Mutants of a minibinder against NrdR

The target is the transcriptional repressor NrdR from Chlamydia caviae.

Target sequence: MQCPFCNHGELKVIDSRNAPEANAIKRRRECLNCGQRFTTFETVELTLQVLKRDGRYENFQESKLINGLNAASSHTRIGQDQVHAIASNVKSELLGKQNREISTKEIGELVMKYLKKADMIAYIRFACVYRRFKDVGELMEVLLSATPDMEK

Starting binder: SRAAEIERRADRIEREYDARFGPTDPVDRVIGVSLAAAAESRDARLRRVGEVLFAQHAHDKATYDARDARLPDATPGKLRALREFLRVVLA

Predicted complex (target, then binder):
């Protein structure tokens, strides 16, 4: 890591704090050459590759997962904390696999698993958005798989 | 005829939903109308699913705001599949 002002590599850490909202460590640094101070964030890098339907690969992006979860939770009791908790659970399960290549289908199935536990309307909404229903039978299957378990 | 009765019930369900909830996200409409139709099904299991989940859907729309997230495109295909679903459910 190099100073962003003078490009020298000699830096010291003068303060470190957890930034749990960003899943990061926030560090205050000082350049030993120019004395300028700046902040860095130390984050976990995901090395997961997503196999797209067309056979291409792209890096897993948690932001895309969060956006899909937000769309599914519109007009539901699922709050932002639950969206991030579901995203974290999905990411943890994917990282726990020994295979670092995953399909969009696998991601979708994990999301549906956690949404079904959290809220049936969000589950159905995600299924309608994420899956391309080709006929009535697919929509019927989603509704019949929904358990009207309103008791906790 | 029975088919004509089913079409009239499907039309009524869609009109009543649109009158109650107004302009809304097309995916939301597909869900709500499907649940409302399920609640009128002769199949007891589907009727129970429809009754419980439509009540939740209606309550949630009155209680929680839409998310600031990109809505999926509504397609005519999804709307055509909705009417076919209503015909099957109301049969």
């Amino acid at each position: 890591m190099q100073c962003p002002f003078c490009n020298h590599g000699e830096l010291k850490v003068i303060d470190s704090r957890n930034a749990p909202e960003a899943n990061a460590i926030k560090r205050r640094r000082e350049c030993l050459n120019c004395g300028q101070r700046f902040t860095t964030f130390e984050t976990v890098e995901l090395t997961l590759q997503v196999l797209k339907r067309d056979g291409r690969y792209e890096n897993f992006q948690e932001s895309k997962l969060i956006n899909g979860l937000n769309a599914a939770s519109s007009h539901t009791r699922i709050g932002q904390d639950q969206v991030h908790a579901i995203a974290s659970n999905v990411k943890s399960e994917l990282l726990g696999k020994q295979n670092r290549e995953i399909s969009t289908k696998e991601i979708g199935e994990l999301v549906m698993k956690y949404l079904k536990k959290a809220d049936m309307i969000a589950y159905i909404r995600f299924a309608c958005v994420y899956r391309r229903f080709k006929d009535v039978g697919e929509l019927m299957e989603v509704l019949l798989s929904a358990t009207p378990d309103m008791e906790k | 005829s029975r088919a004509a009765e089913i079409e009239r019930r499907a039309d009524r369900i869609e009109r009543e939903y649109d009158a109650r909830f107004g302009p809304t996200d097309p995916v939301d409409r597909v869900i709500g109308v499907s649940l409302a139709a399920a609640a009128e099904s002769r199949d007891a299991r589907l009727r129970r699913v429809g009754e419980v989940l439509f009540a939740q859907h209606a309550h949630d729309k009155a209680t929680y705001d839409a998310r600031d997230a990109r809505l999926p495109d509504a397609t005519p295909g999804k709307l055509r599949a909705l009417r076919e679903f209503l015909r099957v459910v109301l049969a």

All structures and binding outcomes here are computed, and none comes from an experiment.

The first mutant changes binder histidine 57, which grazes target Ile121 from helix 3, to tyrosine. It is predicted to perform better than the start and becomes the template, the design that receives further mutations. Tyr57 packs against Ile121, probably because its larger, less polar ring covers that side chain better.

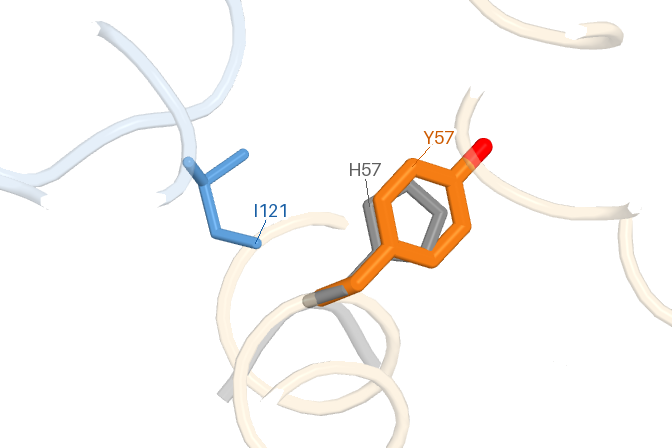
Histidine 57 to tyrosine beside target Ile121, with the old side chain gray, the new one orange and target residues blue. These views use one predicted model apiece and draw its polar contacts as dashes; the text goes by what most predictions agree on, which may be fewer bonds.

Next come tyrosine 57 to isoleucine, aspartate 65 to leucine and phenylalanine 85 to tryptophan. The old residues meet, respectively, target Ile121, the His75 backbone, and a patch of Val136, Leu139, Met140 and Leu143. The computed effect is unfavorable, so the template stays. All three keep their partners, but binder Val27 loses target Val129. Tryptophan may be too bulky for the patch, though its effect is not isolated.

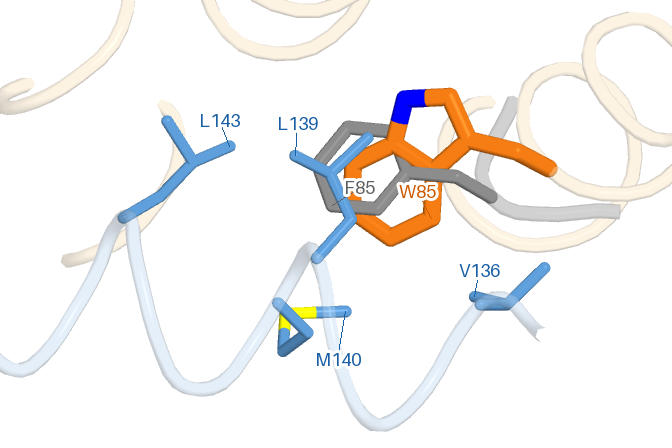
Phenylalanine 85 to tryptophan, with target Val136, Leu139, Met140 and Leu143.

The third mutant changes isoleucine 31 to leucine, valine 49 to asparagine and arginine 67 to serine. Ile31 lies against target Ile124 and Arg125, Val49 against Thr147, and Arg67 against Asn70, Ser74 and the Ile78 backbone. The set is predicted to be neutral for binding and is not kept. Leu31 retains both partners, Asn49 hydrogen-bonds to the target backbone at Leu143 and Leu144, and Ser67 bonds to the Asn70 backbone in place of Ile78. Gains and losses may cancel.

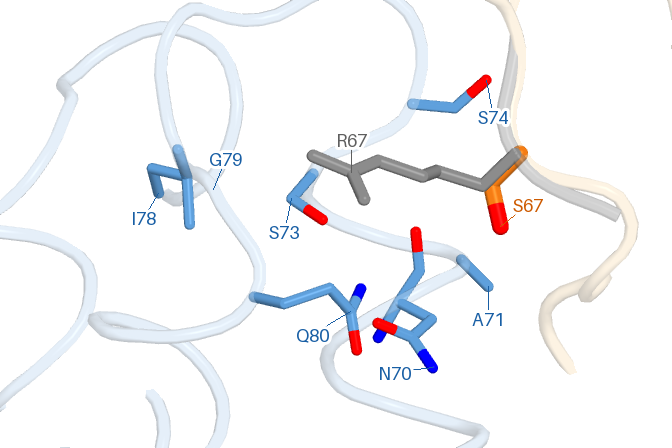
Arginine 67 to serine, with target Asn70, Ser74 and Ile78.

In helix 3, leucine 53 goes to methionine and aspartate 60 to threonine. Leu53 skims the target around Met120, while Asp60 sits near the like-charged Asp119. The modelled interface is much less stable, and the pair is dropped. Met53 reaches target Met120, Thr147 and Met150, and Thr60 bonds to the His75 backbone. However, binder Gln56 loses its bond to target Asp119 and Val27 leaves Val129, which may outweigh the gains.

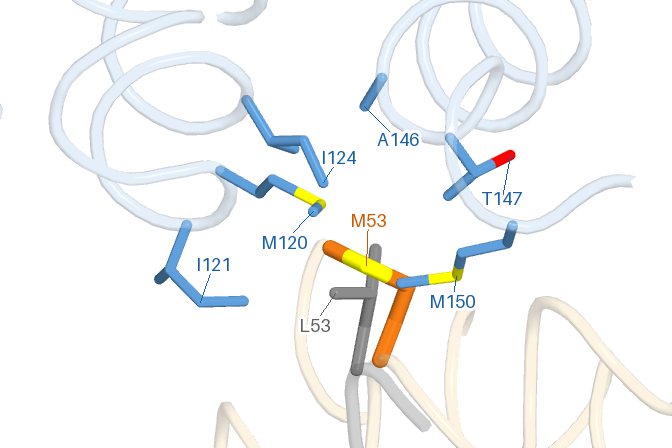
Leucine 53 to methionine, with target Met120, Thr147 and Met150.

The fifth mutant combines isoleucine 31 to aspartate, alanine 66 to serine and lysine 78 to leucine. Ile31 covers target Ile124 and Arg125, Ala66 touches His75, and Lys78 brushes Cys128 and Val129. It is predicted to perform far worse than the template, with no reliable bound arrangement. Burying a charge against Ile124 is a plausible cause, though the other mutations may contribute.

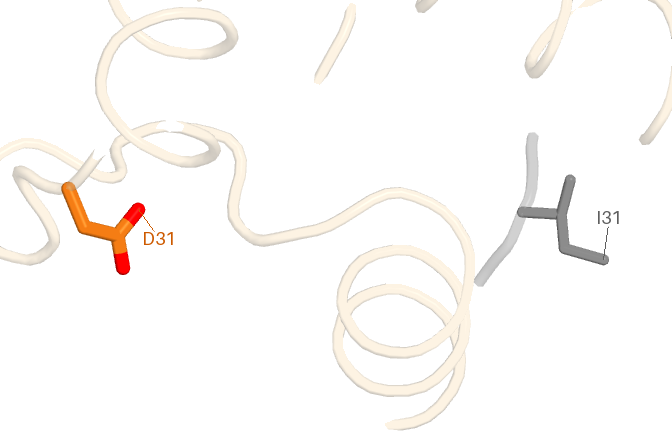
Isoleucine 31 to aspartate, with the template overlaid on the mutant.

Aspartate 43 to asparagine, alanine 62 to glutamine and tyrosine 64 to alanine follow. Only Tyr64 has steady contacts, along target loop residues His75, Thr76 and Arg77. The predicted effect is unfavorable, and the template stands. Ala64 keeps the backbone hydrogen bond to His75 but no longer reaches Arg77, so the missing ring is the likeliest cost.

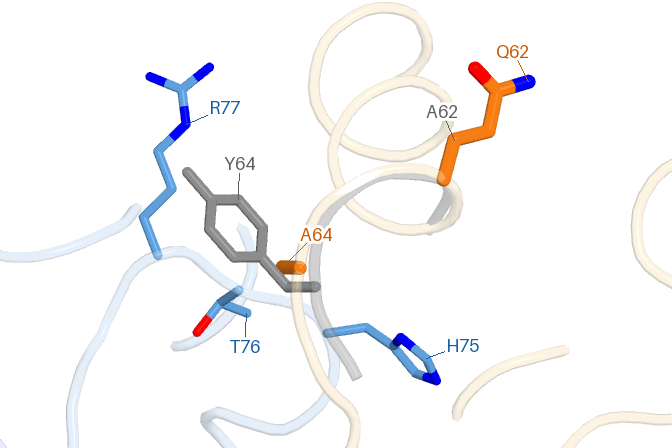
Tyrosine 64 to alanine and alanine 62 to glutamine, with target His75, Thr76 and Arg77.

The seventh mutant takes arginine 67 to tyrosine, leucine 71 to valine and valine 89 to aspartate. Arg67 holds the target loop around Ser74, Leu71 rests on Ala71 and Val129, and Val89 just reaches Met140. The combination is computed to be strongly unfavorable and is discarded. The binder has no dependable placement, perhaps because its loop fits poorly or a charge now borders the hydrophobic patch.

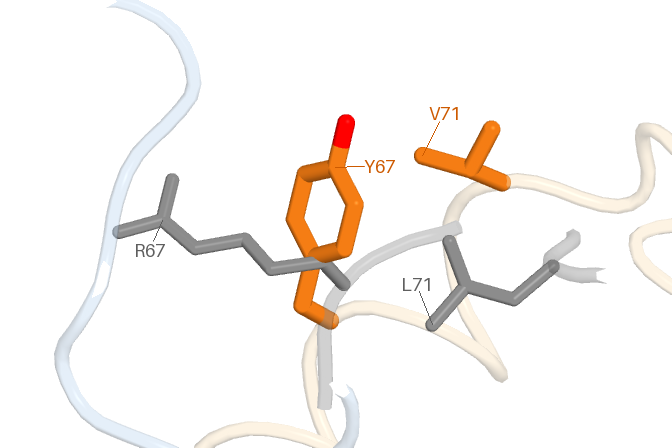
Arginine 67 to tyrosine and leucine 71 to valine, with the template overlaid on the mutant.

The same loop positions, facing target Ser74 and Ala71, now take arginine 67 to serine and leucine 71 to tyrosine. The modelled interface is about as stable as before, so the template is unchanged. Ser67 again bonds to the target's Asn70 backbone, and Tyr71 to the backbone of Gly68 and Ala72. Losing the bond from binder Gln56 to target Asp119 may offset these.

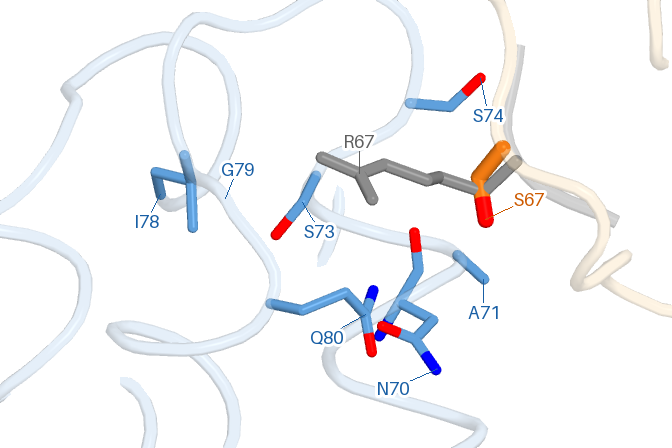
Arginine 67 to serine, with target Asn70, Ala71 and Ser74.

The ninth mutant changes isoleucine 31 to tryptophan, phenylalanine 85 to leucine and valine 89 to tyrosine. Ile31 sits on target Ile124 and Arg125, while the two helix 4 residues face the Met140 patch. It is predicted to perform far worse and is set aside. No trustworthy complex emerges. The new rings may crowd the interface, and leucine may underfill the patch.

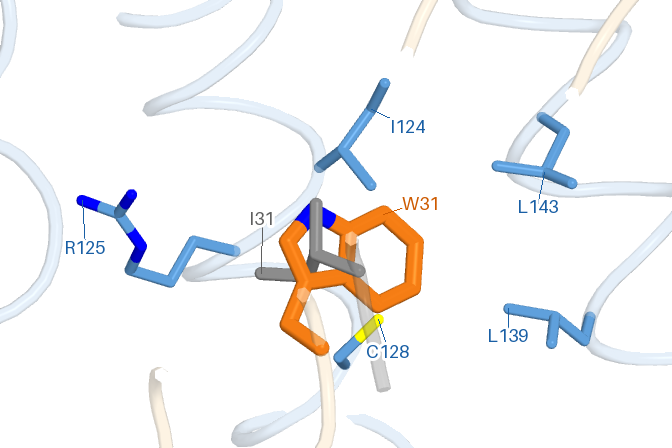
Isoleucine 31 to tryptophan, with target Ile124, Arg125 and Cys128.

Serine 34 to arginine comes with leucine 53 to methionine and glutamine 56 to valine. Ser34 lightly touches target Leu139 and Leu143, Leu53 skims Met120, and Gln56 bonds to Asp119 while covering Ile121. The computed effect is strongly unfavorable, leaving the template in place and the mutant's binding mode uncertain. Valine cannot make the Asp119 bond, and arginine probably suits its nonpolar neighbors poorly.

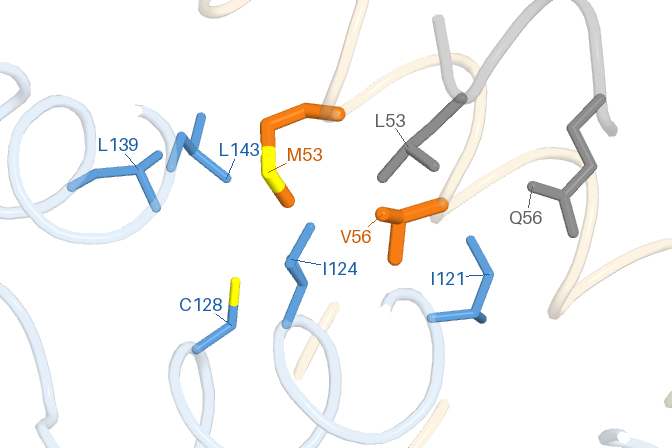
Leucine 53 to methionine and glutamine 56 to valine, with the template overlaid on the mutant and target Ile121, Ile124 and Leu143 drawn.

The eleventh mutant changes lysine 61 to methionine and aspartate 65 to alanine. Both old residues meet target His75, Lys61 by packing and Asp65 through its backbone. The pair is predicted to be slightly favorable and becomes the template. Both contacts persist, so they do not explain the small gain.

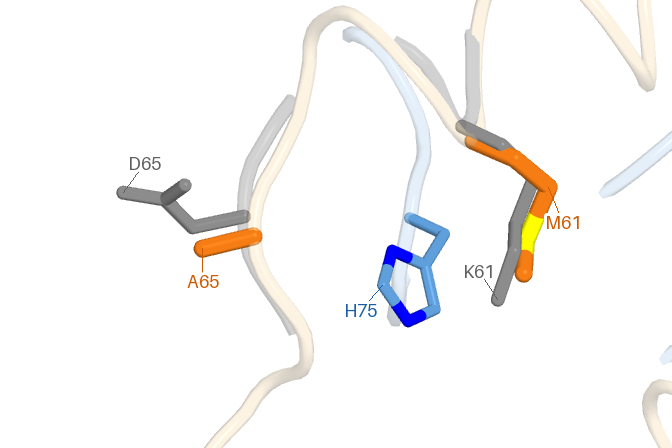
Lysine 61 to methionine and aspartate 65 to alanine, with target His75.

Valine 27, which touches target Val129 from helix 2, then goes to tyrosine alone. The modelled interface is less stable, and valine stays. Tyr27 adds target Cys128, but binder Tyr64 and Ala65 lose their backbone bonds to target His75. The ring may shift the binder enough to disturb that pairing.

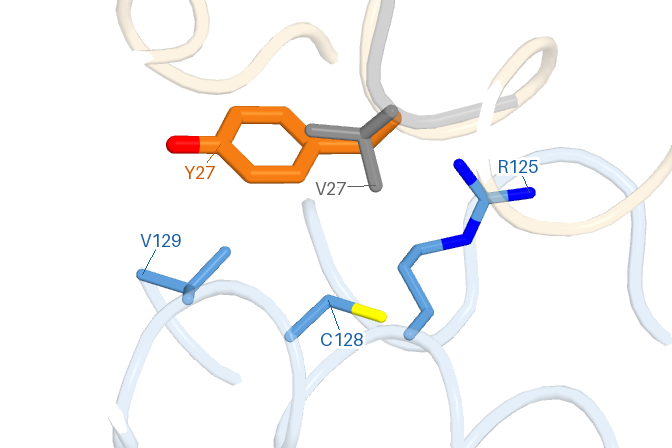
Valine 27 to tyrosine, with target Arg125, Cys128 and Val129.

The next mutant carries isoleucine 31 to valine, methionine 61 to arginine and alanine 65 to proline. Ile31 contacts target Ile124 and Arg125, and the others contact His75. It is predicted to perform slightly better and becomes the template. Val31 keeps its partners, Arg61 adds a hydrogen bond to His75, and Pro65 preserves the backbone bond. Binder Ala81 also gains target Phe133. Proline may stiffen the loop, but no single mutation can be credited.

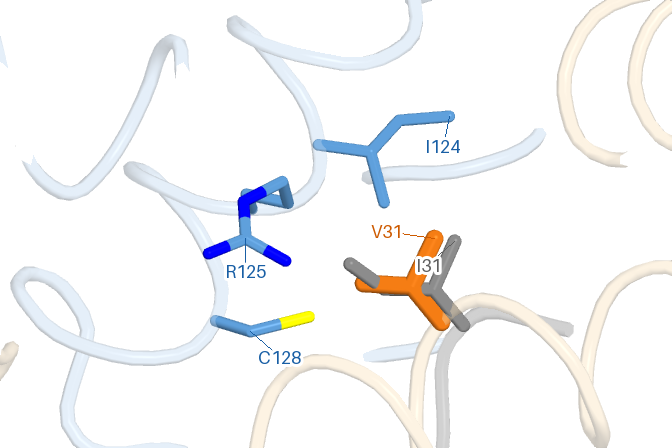
Isoleucine 31 to valine, with target Ile124, Arg125 and Cys128.

Arginine 61 to lysine, alanine 66 to proline and lysine 78 to glutamine follow. The first two positions touch target His75, while Lys78 grazes Cys128, Val129 and Phe133. The predicted effect is favorable, and all three enter the template. Gln78 bonds to the Cys128 backbone and packs against Phe133, and Pro66 stays on His75. These contacts and a stiffer loop may outweigh position 61 losing its hydrogen bond and placing a positive charge near target Arg125.

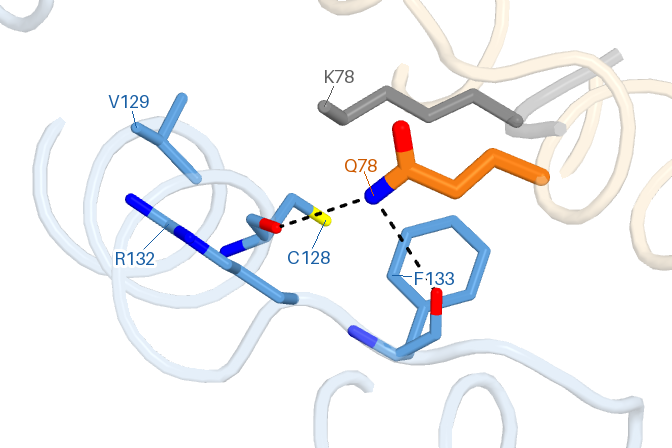
Lysine 78 to glutamine, with target Cys128, Val129 and Phe133.

Another mutant changes tyrosine 57, on target Ile121, to leucine, and alanine 69, on target Asn70 and Ala71, to tryptophan. The pair is predicted to be neutral and is not kept. Leu57 still covers Ile121, and Trp69 adds a hydrogen bond to target Asn67. Contacts lost with target Leu139, Leu144 and Thr147 may balance that gain.

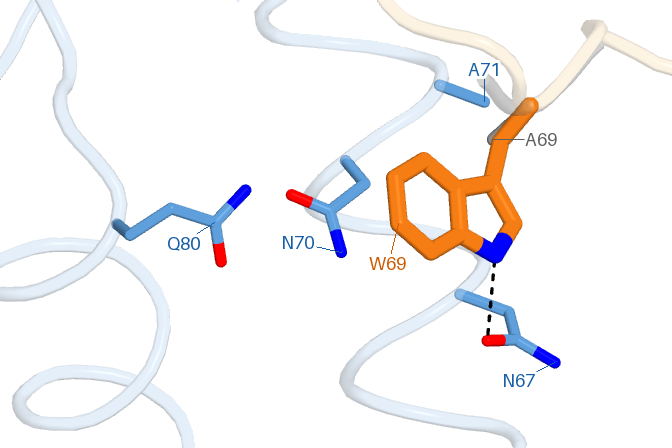
Alanine 69 to tryptophan, with target Asn67, Asn70 and Ala71.

The best design is the fourteenth mutant, predicted to bind far better than the start. It differs by Val31, Tyr57, Pro65, Pro66 and Gln78.

Final binder: SRAAEIERRADRIEREYDARFGPTDPVDRVVGVSLAAAAESRDARLRRVGEVLFAQYAHDKATYPPRDARLPDATPGQLRALREFLRVVLA

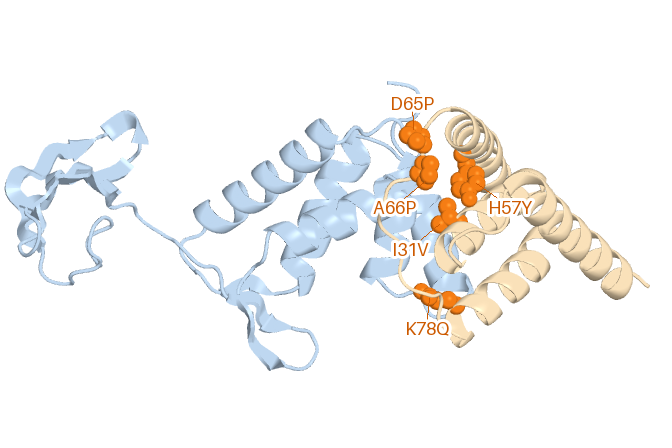
The final complex, with the target pale blue, the binder pale orange and side chains that differ from the start as orange spheres.

Against the target's helices, the predictions favor nonpolar side chains of matched size: binder Val27 on target Val129, a modest aliphatic residue at 31 on Ile124 and Arg125, tyrosine or perhaps leucine at 57 on Ile121, and Phe85 on the Met140 patch. Polar links surround these, from binder Asp28 to target Arg125, Gln56 to Asp119, and Gln78 to the Cys128 backbone. Along the target's His75 loop, they favor binder Tyr64 followed by two prolines, with the backbone hydrogen bonds intact, while binder positions 61, 67, 69 and 71 accept some variation.

The predictions disfavor tyrosine at binder position 27. On evidence from combined mutations only, they also argue against charge or great bulk at 31, 34 and 89, methionine at 53, and replacing Tyr64 or Phe85. Added contacts tend to bring no predicted gain when established hydrogen bonds are lost in exchange.